Student: The target is an IrrE N-terminal-like domain-containing protein from unclassified Candidatus Saccharibacteria, possibly just one domain of it. Where does the 65-residue minibinder sit?

Target: MQNNDSQNLLSRLKQQFPSLEFRQDELFFWSPSEHTVHFAGLGTATDKKQLIHEVGHALCGHRDYNRDIDLLKREREAWEKAKDLAGSFDITISTDFIEEALESYRDWLHQRSLCPTCSQVGIQETEHTYKCLLCSSQWRVNDARRCGLKRYKLTT

Starting binder: MSYAEKEKMRKKIRKLREYARRSKNPSFKRYLEEIAEEAEEQLESNKIKPELIETVNYLVELFEF

Predicted complex (target, then binder):
């Protein structure tokens, strides 16, 4: 029964969005260059919501970004699109669910912005560089949005 | 920056402080408060950086959905 429901969702999404490719992978993500929605699984209610979320990115036309805060904005936009879409597939994505999903991105943004010298908040100046608002120290950040944080002090 | 542009930015900074007061996440609350504090300081000394303006604008947009 659940396996049939999972295949039914995927088949219905493919029918409704024939220009999107769908590919099973190790992680859930939208690839604009491949025009492909990647999904790690279909077996749980959370998997189904996450799949619809990635379709949300596709429907929003999300592509490259240069600022960490733009990622948070895009994640919210994709969840709101997914919430609107999910009703057509008899799936409910609540506001509480969306806020919980966004919480890790909020924590991630704050942690990347903390000055390694004085612990005050910094601001992103380039794709990979932050500068402290208080002491003007600079640091680089890796592009590992879903991996462990790495930050590298820059010579002052 | 014109008086009108500064007043528009002051309103946005006040919104950030309101969102921070409502936040249940201590980490993000601190983030919003520090951004608002620095934005106000730079705005009132007429030296607000474009990157900080952009950040304030993006944060306000997050809470206006």
């Amino acid at each position: 029964m659940q396996n049939n429901d999972s295949q039914n969702l995927l088949s219905r999404l493919k029918q409704q969005f024939p220009s999107l490719e769908f590919r099973q992978d190790e992680l859930f993500f939208w690839s604009p260059s491949e025009h492909t929605v990647h999904f790690a699984g279909l077996g749980t209610a959370t998997d189904k919501k996450q799949l619809i979320h990635e379709v949300g990115h596709a429907l929003c036309g999300h592509r490259d970004y240069n600022r960490d805060i733009d990622l948070l904005k895009r994640e919210r936009e994709a969840w709101e699109k997914a919430k609107d879409l999910a009703g057509s597939f008899d799936i409910t994505i609540s506001t509480d669910f969306i806020e919980e999903a966004l919480e890790s991105y909020r924590d991630w943004l704050h942690q990347r912005s903390l000055c390694p010298t004085c612990s005050q908040v910094g601001i992103q100046e380039t794709e990979h560089t932050y500068k402290c608002l208080l002491c003007s120290s600079q640091w680089r950040v890796n592009d590992a949005r879903r991996c462990g944080l790495k930050r590298y002090k820059l010579t002052t | 920056m014109s008086y009108a542009e500064k007043e528009k930015m002051r309103k946005k900074i006040r919104k950030l402080r309101e969102y921070a007061r409502r936040s249940k996440n201590p980490s993000f609350k601190r983030y919003l408060e520090e951004i608002a504090e620095e934005a106000e300081e730079q705005l009132e000394s007429n030296k607000i950086k474009p990157e900080l303006i952009e950040t304030v604008n993006y944060l306000v947009e997050l809470f206006e959905f």

Tutor: Across target helices bearing Ile69, Leu72, Arg106 and His110, and adjoining loops and strands bearing Val121, Ile123 and Leu133. Residues numbered above 65 are the target's; the others we discuss are the binder's. All structures and outcomes here are computed, not measured.

Student: Could R22K with F28W boost binding?

Tutor: No, it likely stays level, so we keep the starting design. Trp28 extends Phe28's contact with target Arg106 to Leu72 and Leu109, without evident benefit. Position 22 has no lasting contact either way.

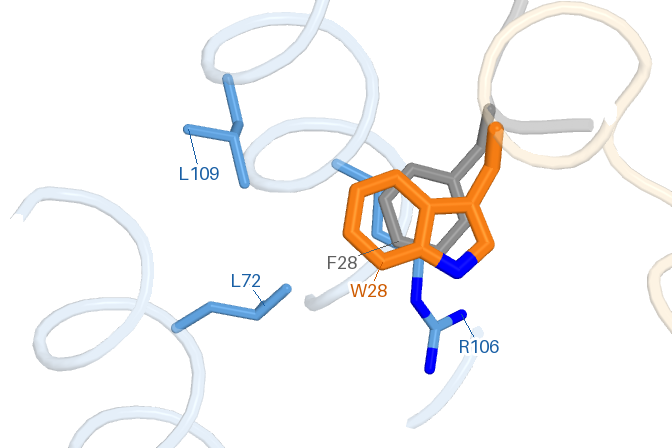
F28W near target Leu72, Arg106 and Leu109, with the old side chain gray, the new orange and target residues blue. Only one of the repeated predictions is pictured each time, with dashes for its possible hydrogen bonds; a bond that most other predictions lack is treated as absent in the text.

Student: In what direction, if any, would F28L, E34G, E38N and E51D move binding?

Tutor: Downward, by prediction. Phe28 rested against target Arg106, Glu34 hydrogen-bonded to Val121's backbone, and Glu38 met Leu133. The mutant cannot be placed reliably, leaving the cause open.

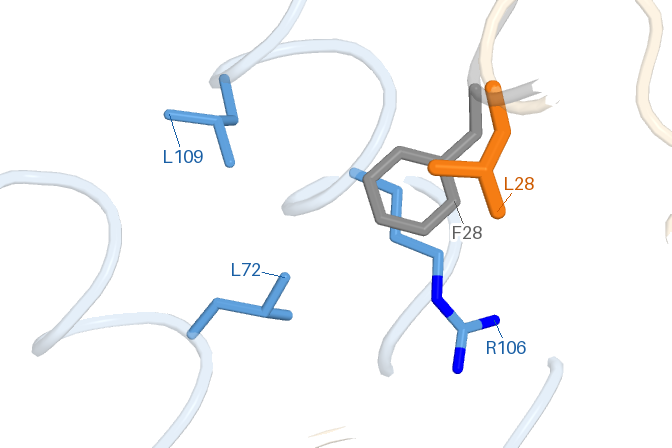
F28L, laid onto the earlier pose, near target Leu72, Arg106 and Leu109.

Student: Does R30L with Y31A outperform the running best?

Tutor: No, it is predicted to underperform, and its placement is uncertain. Arg30 bonded to target Ser119's backbone, while Tyr31 covered Leu109, His110, Ser113 and Val121, a patch alanine is probably too small to fill.

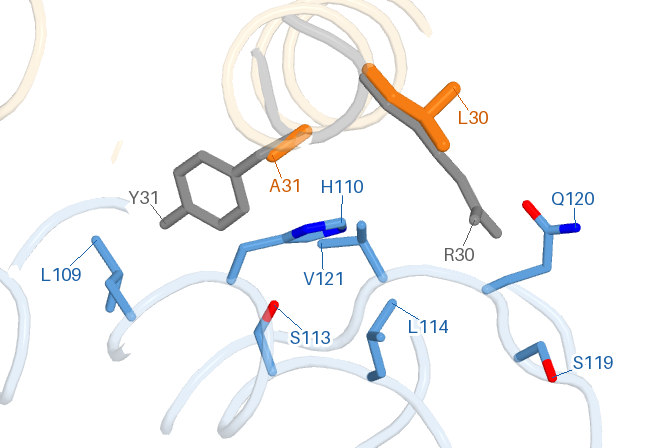
Y31A and R30L, laid onto the earlier pose, near target Leu109, His110, Ser119 and Val121.

Student: Would Q42F with Y58T make a stronger or weaker candidate?

Tutor: Far stronger, the prediction says, and it becomes the running best. Thr58 keeps tyrosine's contact with target Ile69 and adds a hydrogen bond to Arg67; binder Glu38 and Glu54 also gain hydrogen bonds. Gln42 grazed Leu133, and Phe42 has no stable partner. Threonine's short reach may position its hydroxyl better, though neither change is tested alone.

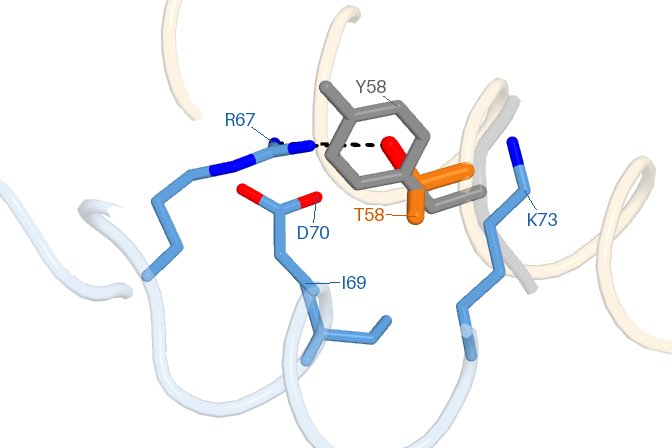
Y58T near target Arg67, Ile69 and Lys73.

Student: Assume N25Q and E38S are introduced. Is binding predicted to drop?

Tutor: No, it's predicted to rise, and both carry forward. In a binder loop, Asn25 bonded to target Glu103 and Asp107. The longer Gln25 bonds to Glu103's backbone, Asp107 and also Arg106, plausibly because an amide both donates and accepts hydrogen bonds. Ser38 retains Leu133 but loses the Gln120 bond.

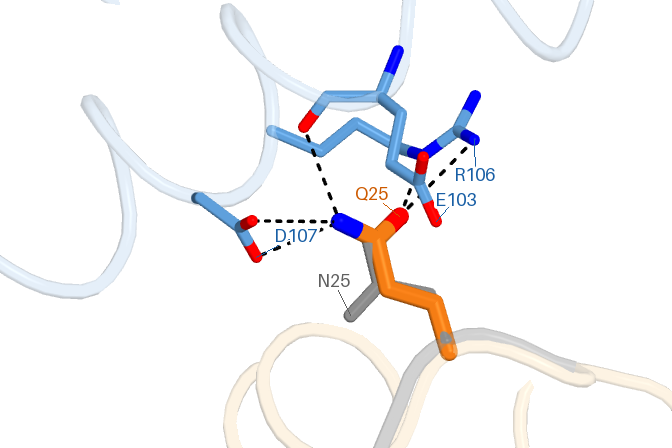
N25Q near target Glu103, Arg106 and Asp107.

Student: Could F28L with R30G strengthen binding?

Tutor: No, it likely weakens it greatly. Leu28 keeps target Arg106 but loses Leu72, and binder Ser27 loses its backbone bond to His110. Arg30 only brushed His110, so I suspect the missing ring, although glycine might also loosen the binder's second helix.

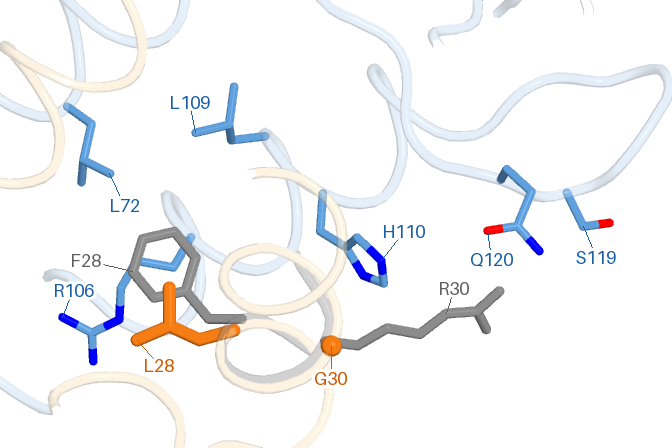
F28L and R30G near target Leu72, Arg106 and His110.

Student: Which way would Q25M with E51Q move binding?

Tutor: Downward, as modelled. Met25 still lies against target Glu103 and Arg106 but makes none of glutamine's hydrogen bonds, probably the main cost. Position 51 stays marginal.

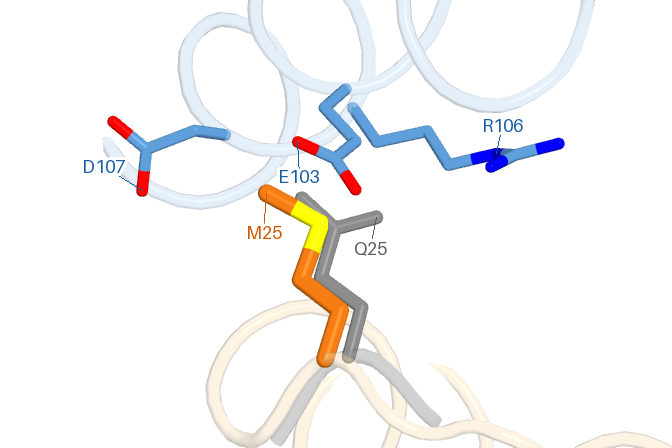
Q25M near target Glu103, Arg106 and Asp107.

Student: Does the Q25R, E34Q, E51L and E54M mutant beat the running best?

Tutor: No, it is expected to bind less well. Arg25 trades the amide's network for a salt bridge to target Glu103, Gln34 bonds to Gln120 instead of Val121's backbone, and binder Thr58 loses its Arg67 bond. New packing, Leu51 against Glu125 and Met54 against Arg67, apparently cannot compensate.

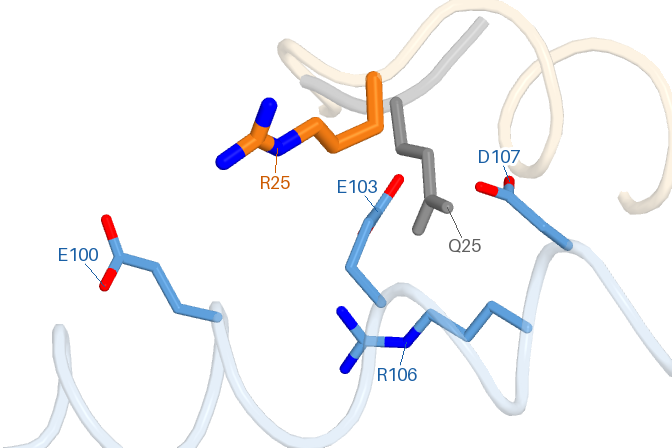
Q25R near target Glu103, Arg106 and Asp107.

Student: Would S27I, R30K, L62V and F65T give a stronger or weaker binder?

Tutor: Much weaker, by prediction. Ile27 still touches target His110 but loses serine's hydrogen bonds to it and Asp107, while Lys30 finds no regular partner. Val62 and Thr65 still meet the helix carrying Leu72 and Arg76, perhaps filling less space. Lost bonds and lost bulk could both matter.

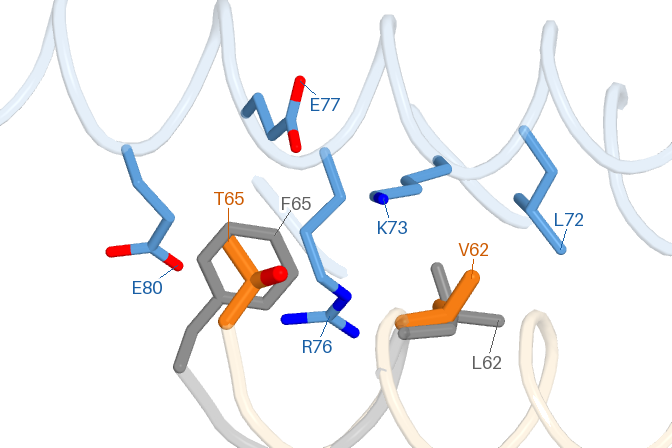
L62V and F65T near target Leu72, Arg76 and Glu77.

Student: Suppose we introduce E51Q and E61Q. Does predicted binding drop?

Tutor: No, it's predicted to stay level, so the running best stands. Gln61 replaces a salt bridge to target Lys73 with simple packing, suggesting that charge is dispensable. Position 51 still skims Ile123 and Gln124.

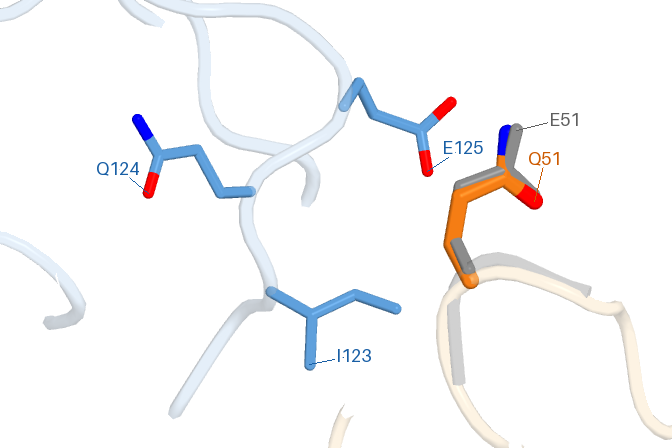
E51Q near target Ile123, Gln124 and Glu125.

Student: Could I35M with L62K raise affinity?

Tutor: No, it likely falls sharply, with no dependable bound arrangement. Ile35 sat against target Val121, and Leu62 against Leu72 and Arg76. Lysine would bring positive charge near Lys73 and Arg76, a plausible penalty, but Met35 may contribute.

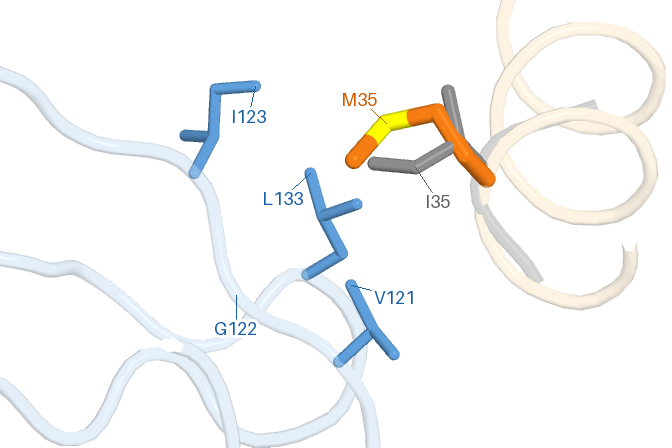
I35M near target Val121, Ile123 and Leu133.

Student: Where would R30G, S38N, L62I and F65M take binding?

Tutor: Upward, in the prediction, and all four carry forward. Ile62 keeps target Leu72 and exchanges Arg76 for Lys73. Flexible Met65, at the binder's tip, adds Lys73 to phenylalanine's partners Arg76, Glu77 and Glu80, and binder Thr58 reaches Lys73 too. A closer fit there may explain the gain, since Asn38 simply retains Leu133. Gly30 makes no lasting contact yet is tolerated, which points to F28L in their earlier pairing.

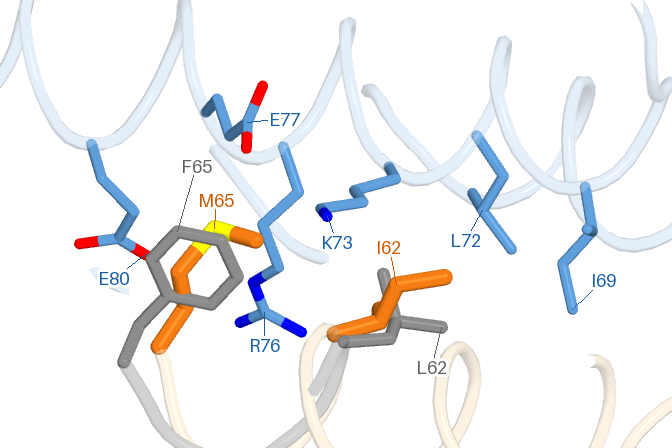
F65M and L62I near target Leu72, Lys73, Arg76 and Glu77.

Student: Does E51Q with I62S outperform that design?

Tutor: No, it is predicted to underperform. Ser62 gains a backbone bond to target Arg76 but loses Leu72, and binder Met65 loses Glu80. Since E51Q appeared in a neutral pair, lost hydrophobic packing at 62 is the likelier cause.

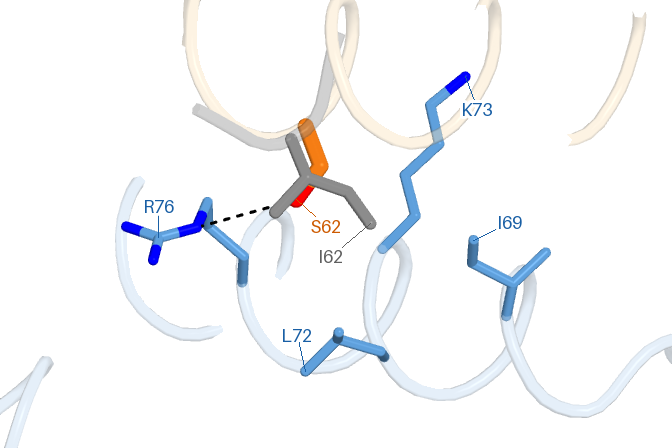
I62S near target Leu72, Lys73 and Arg76.

Student: Would F28E, Y31L, L52Y and L59I be stronger or weaker?

Tutor: Far weaker, the modelling suggests, with no trustworthy placement. Several packing sites change together: Phe28 on target Arg106, Tyr31 around Leu109, Leu52 on Ile123 and Leu133, and Leu59 on Ile69. Their effects cannot be separated.

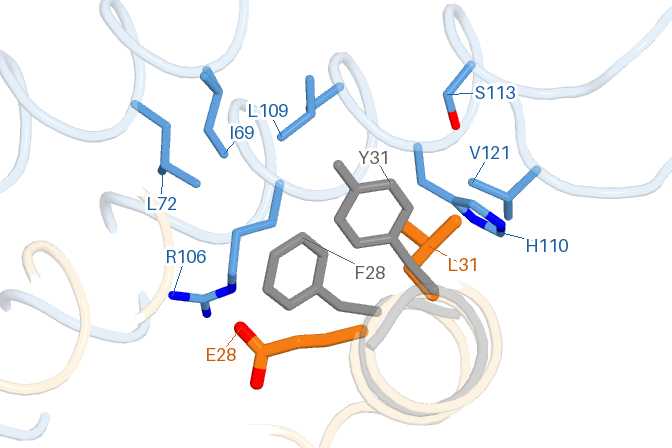
Y31L and F28E, laid onto the earlier pose, near target Arg106, Leu109, His110 and Val121.

Student: Assume F28L, F42Y, E51M and L52P. Is binding predicted to drop?

Tutor: Yes, it's predicted to drop steeply. Pro52 loses target Leu133 and scarcely reaches Ile123, which binder Thr55 also releases; proline may distort the third helix. Leu28 still meets Arg106 but lacks the ring, and Tyr42 and Met51 hold no consistent contact.

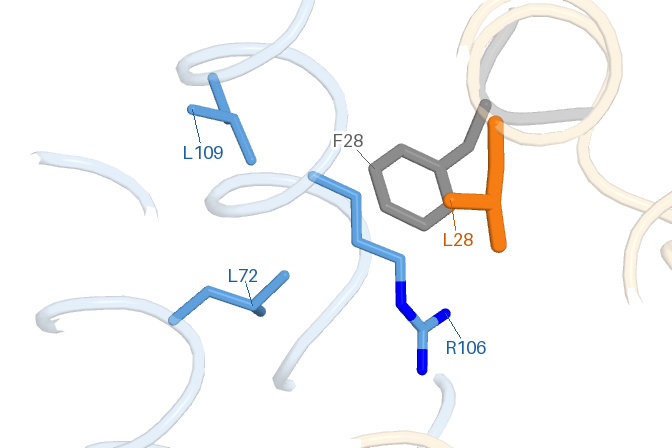
F28L near target Leu72, Arg106 and Leu109.

Student: Could Q25N with F28E improve binding?

Tutor: No, it likely reduces it greatly, although Glu28 forms a salt bridge with target Arg106. Asn25 no longer reaches Arg106, and binder Ser27 loses its Asp107 bond. The charge pair seems a poor replacement for these bonds and aromatic packing.

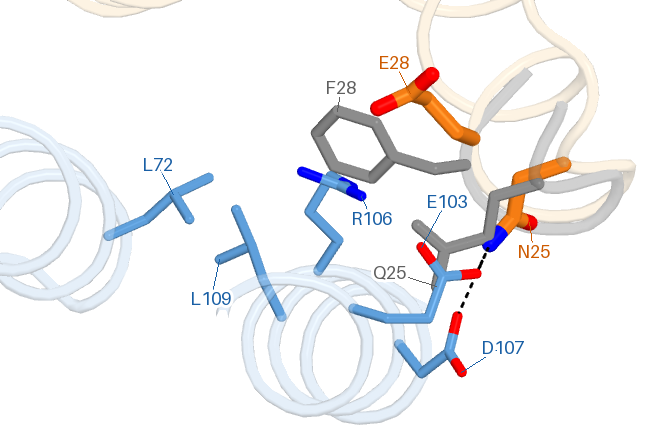
Q25N and F28E near target Glu103, Arg106 and Asp107.

Student: In what direction would F28D, L52Q, T58E and E61F move binding?

Tutor: Far downward, as computed. Polar residues replace hydrophobic Phe28 and Leu52, while Thr58's hydroxyl near target Arg67 and Glu61's charge near Lys73 disappear. Without a reliable complex, no single cause emerges.

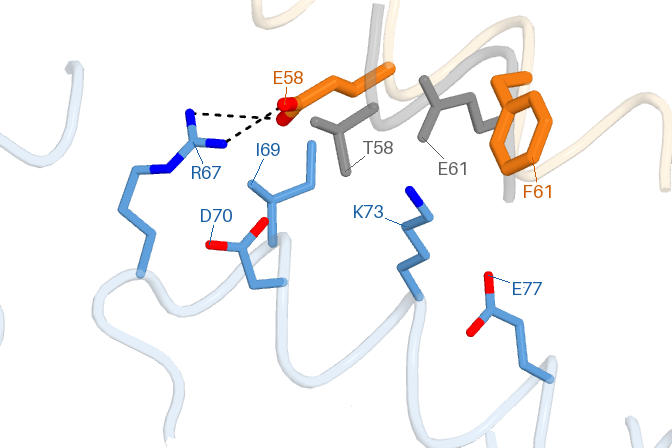
T58E and E61F, near target Arg67, Ile69 and Lys73.

Student: Which design is best overall?

Tutor: The one carrying N25Q, R30G, E38N, Q42F, Y58T, L62I and F65M. It is predicted to bind far better than the start, with a confidently modelled interface.

Its sequence: MSYAEKEKMRKKIRKLREYARRSKQPSFKGYLEEIAENAEEFLESNKIKPELIETVNTLVEIFEM

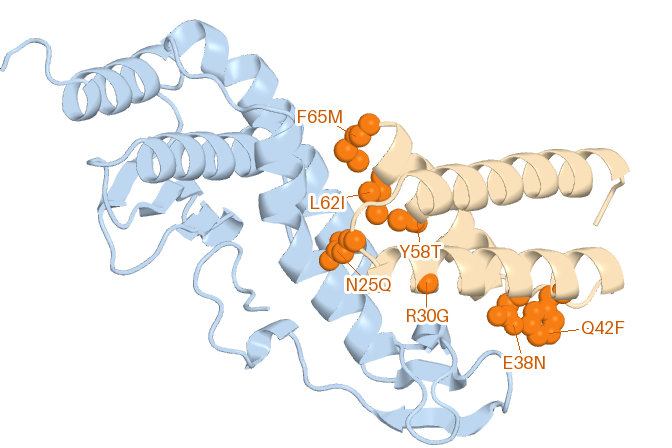
The final complex, with the target pale blue, the binder pale orange and side chains differing from the start as orange spheres.

Student: What does this target want from a binder?

Tutor: The predictions favor aromatic Phe28 and Tyr31 against target Arg106, Leu109 and His110, with tryptophan tolerated at 28. They favor hydrophobic Ile35 and Leu52 over Val121, Ile123 and Leu133, and Leu59, Ile62 and Met65 along the helix from Ile69 to Glu80. Neutral hydrogen-bonding residues complete the fit: Gln25 and Ser27 near Asp107, and Thr58 at Arg67.

Binder positions 30, 51 and 61 look more forgiving. The predictions discourage leucine or acids at 28, losing the ring at 31 or the amide at 25, proline at 52, and serine or lysine at 62. Because the changes came in groups, each preference remains an inference.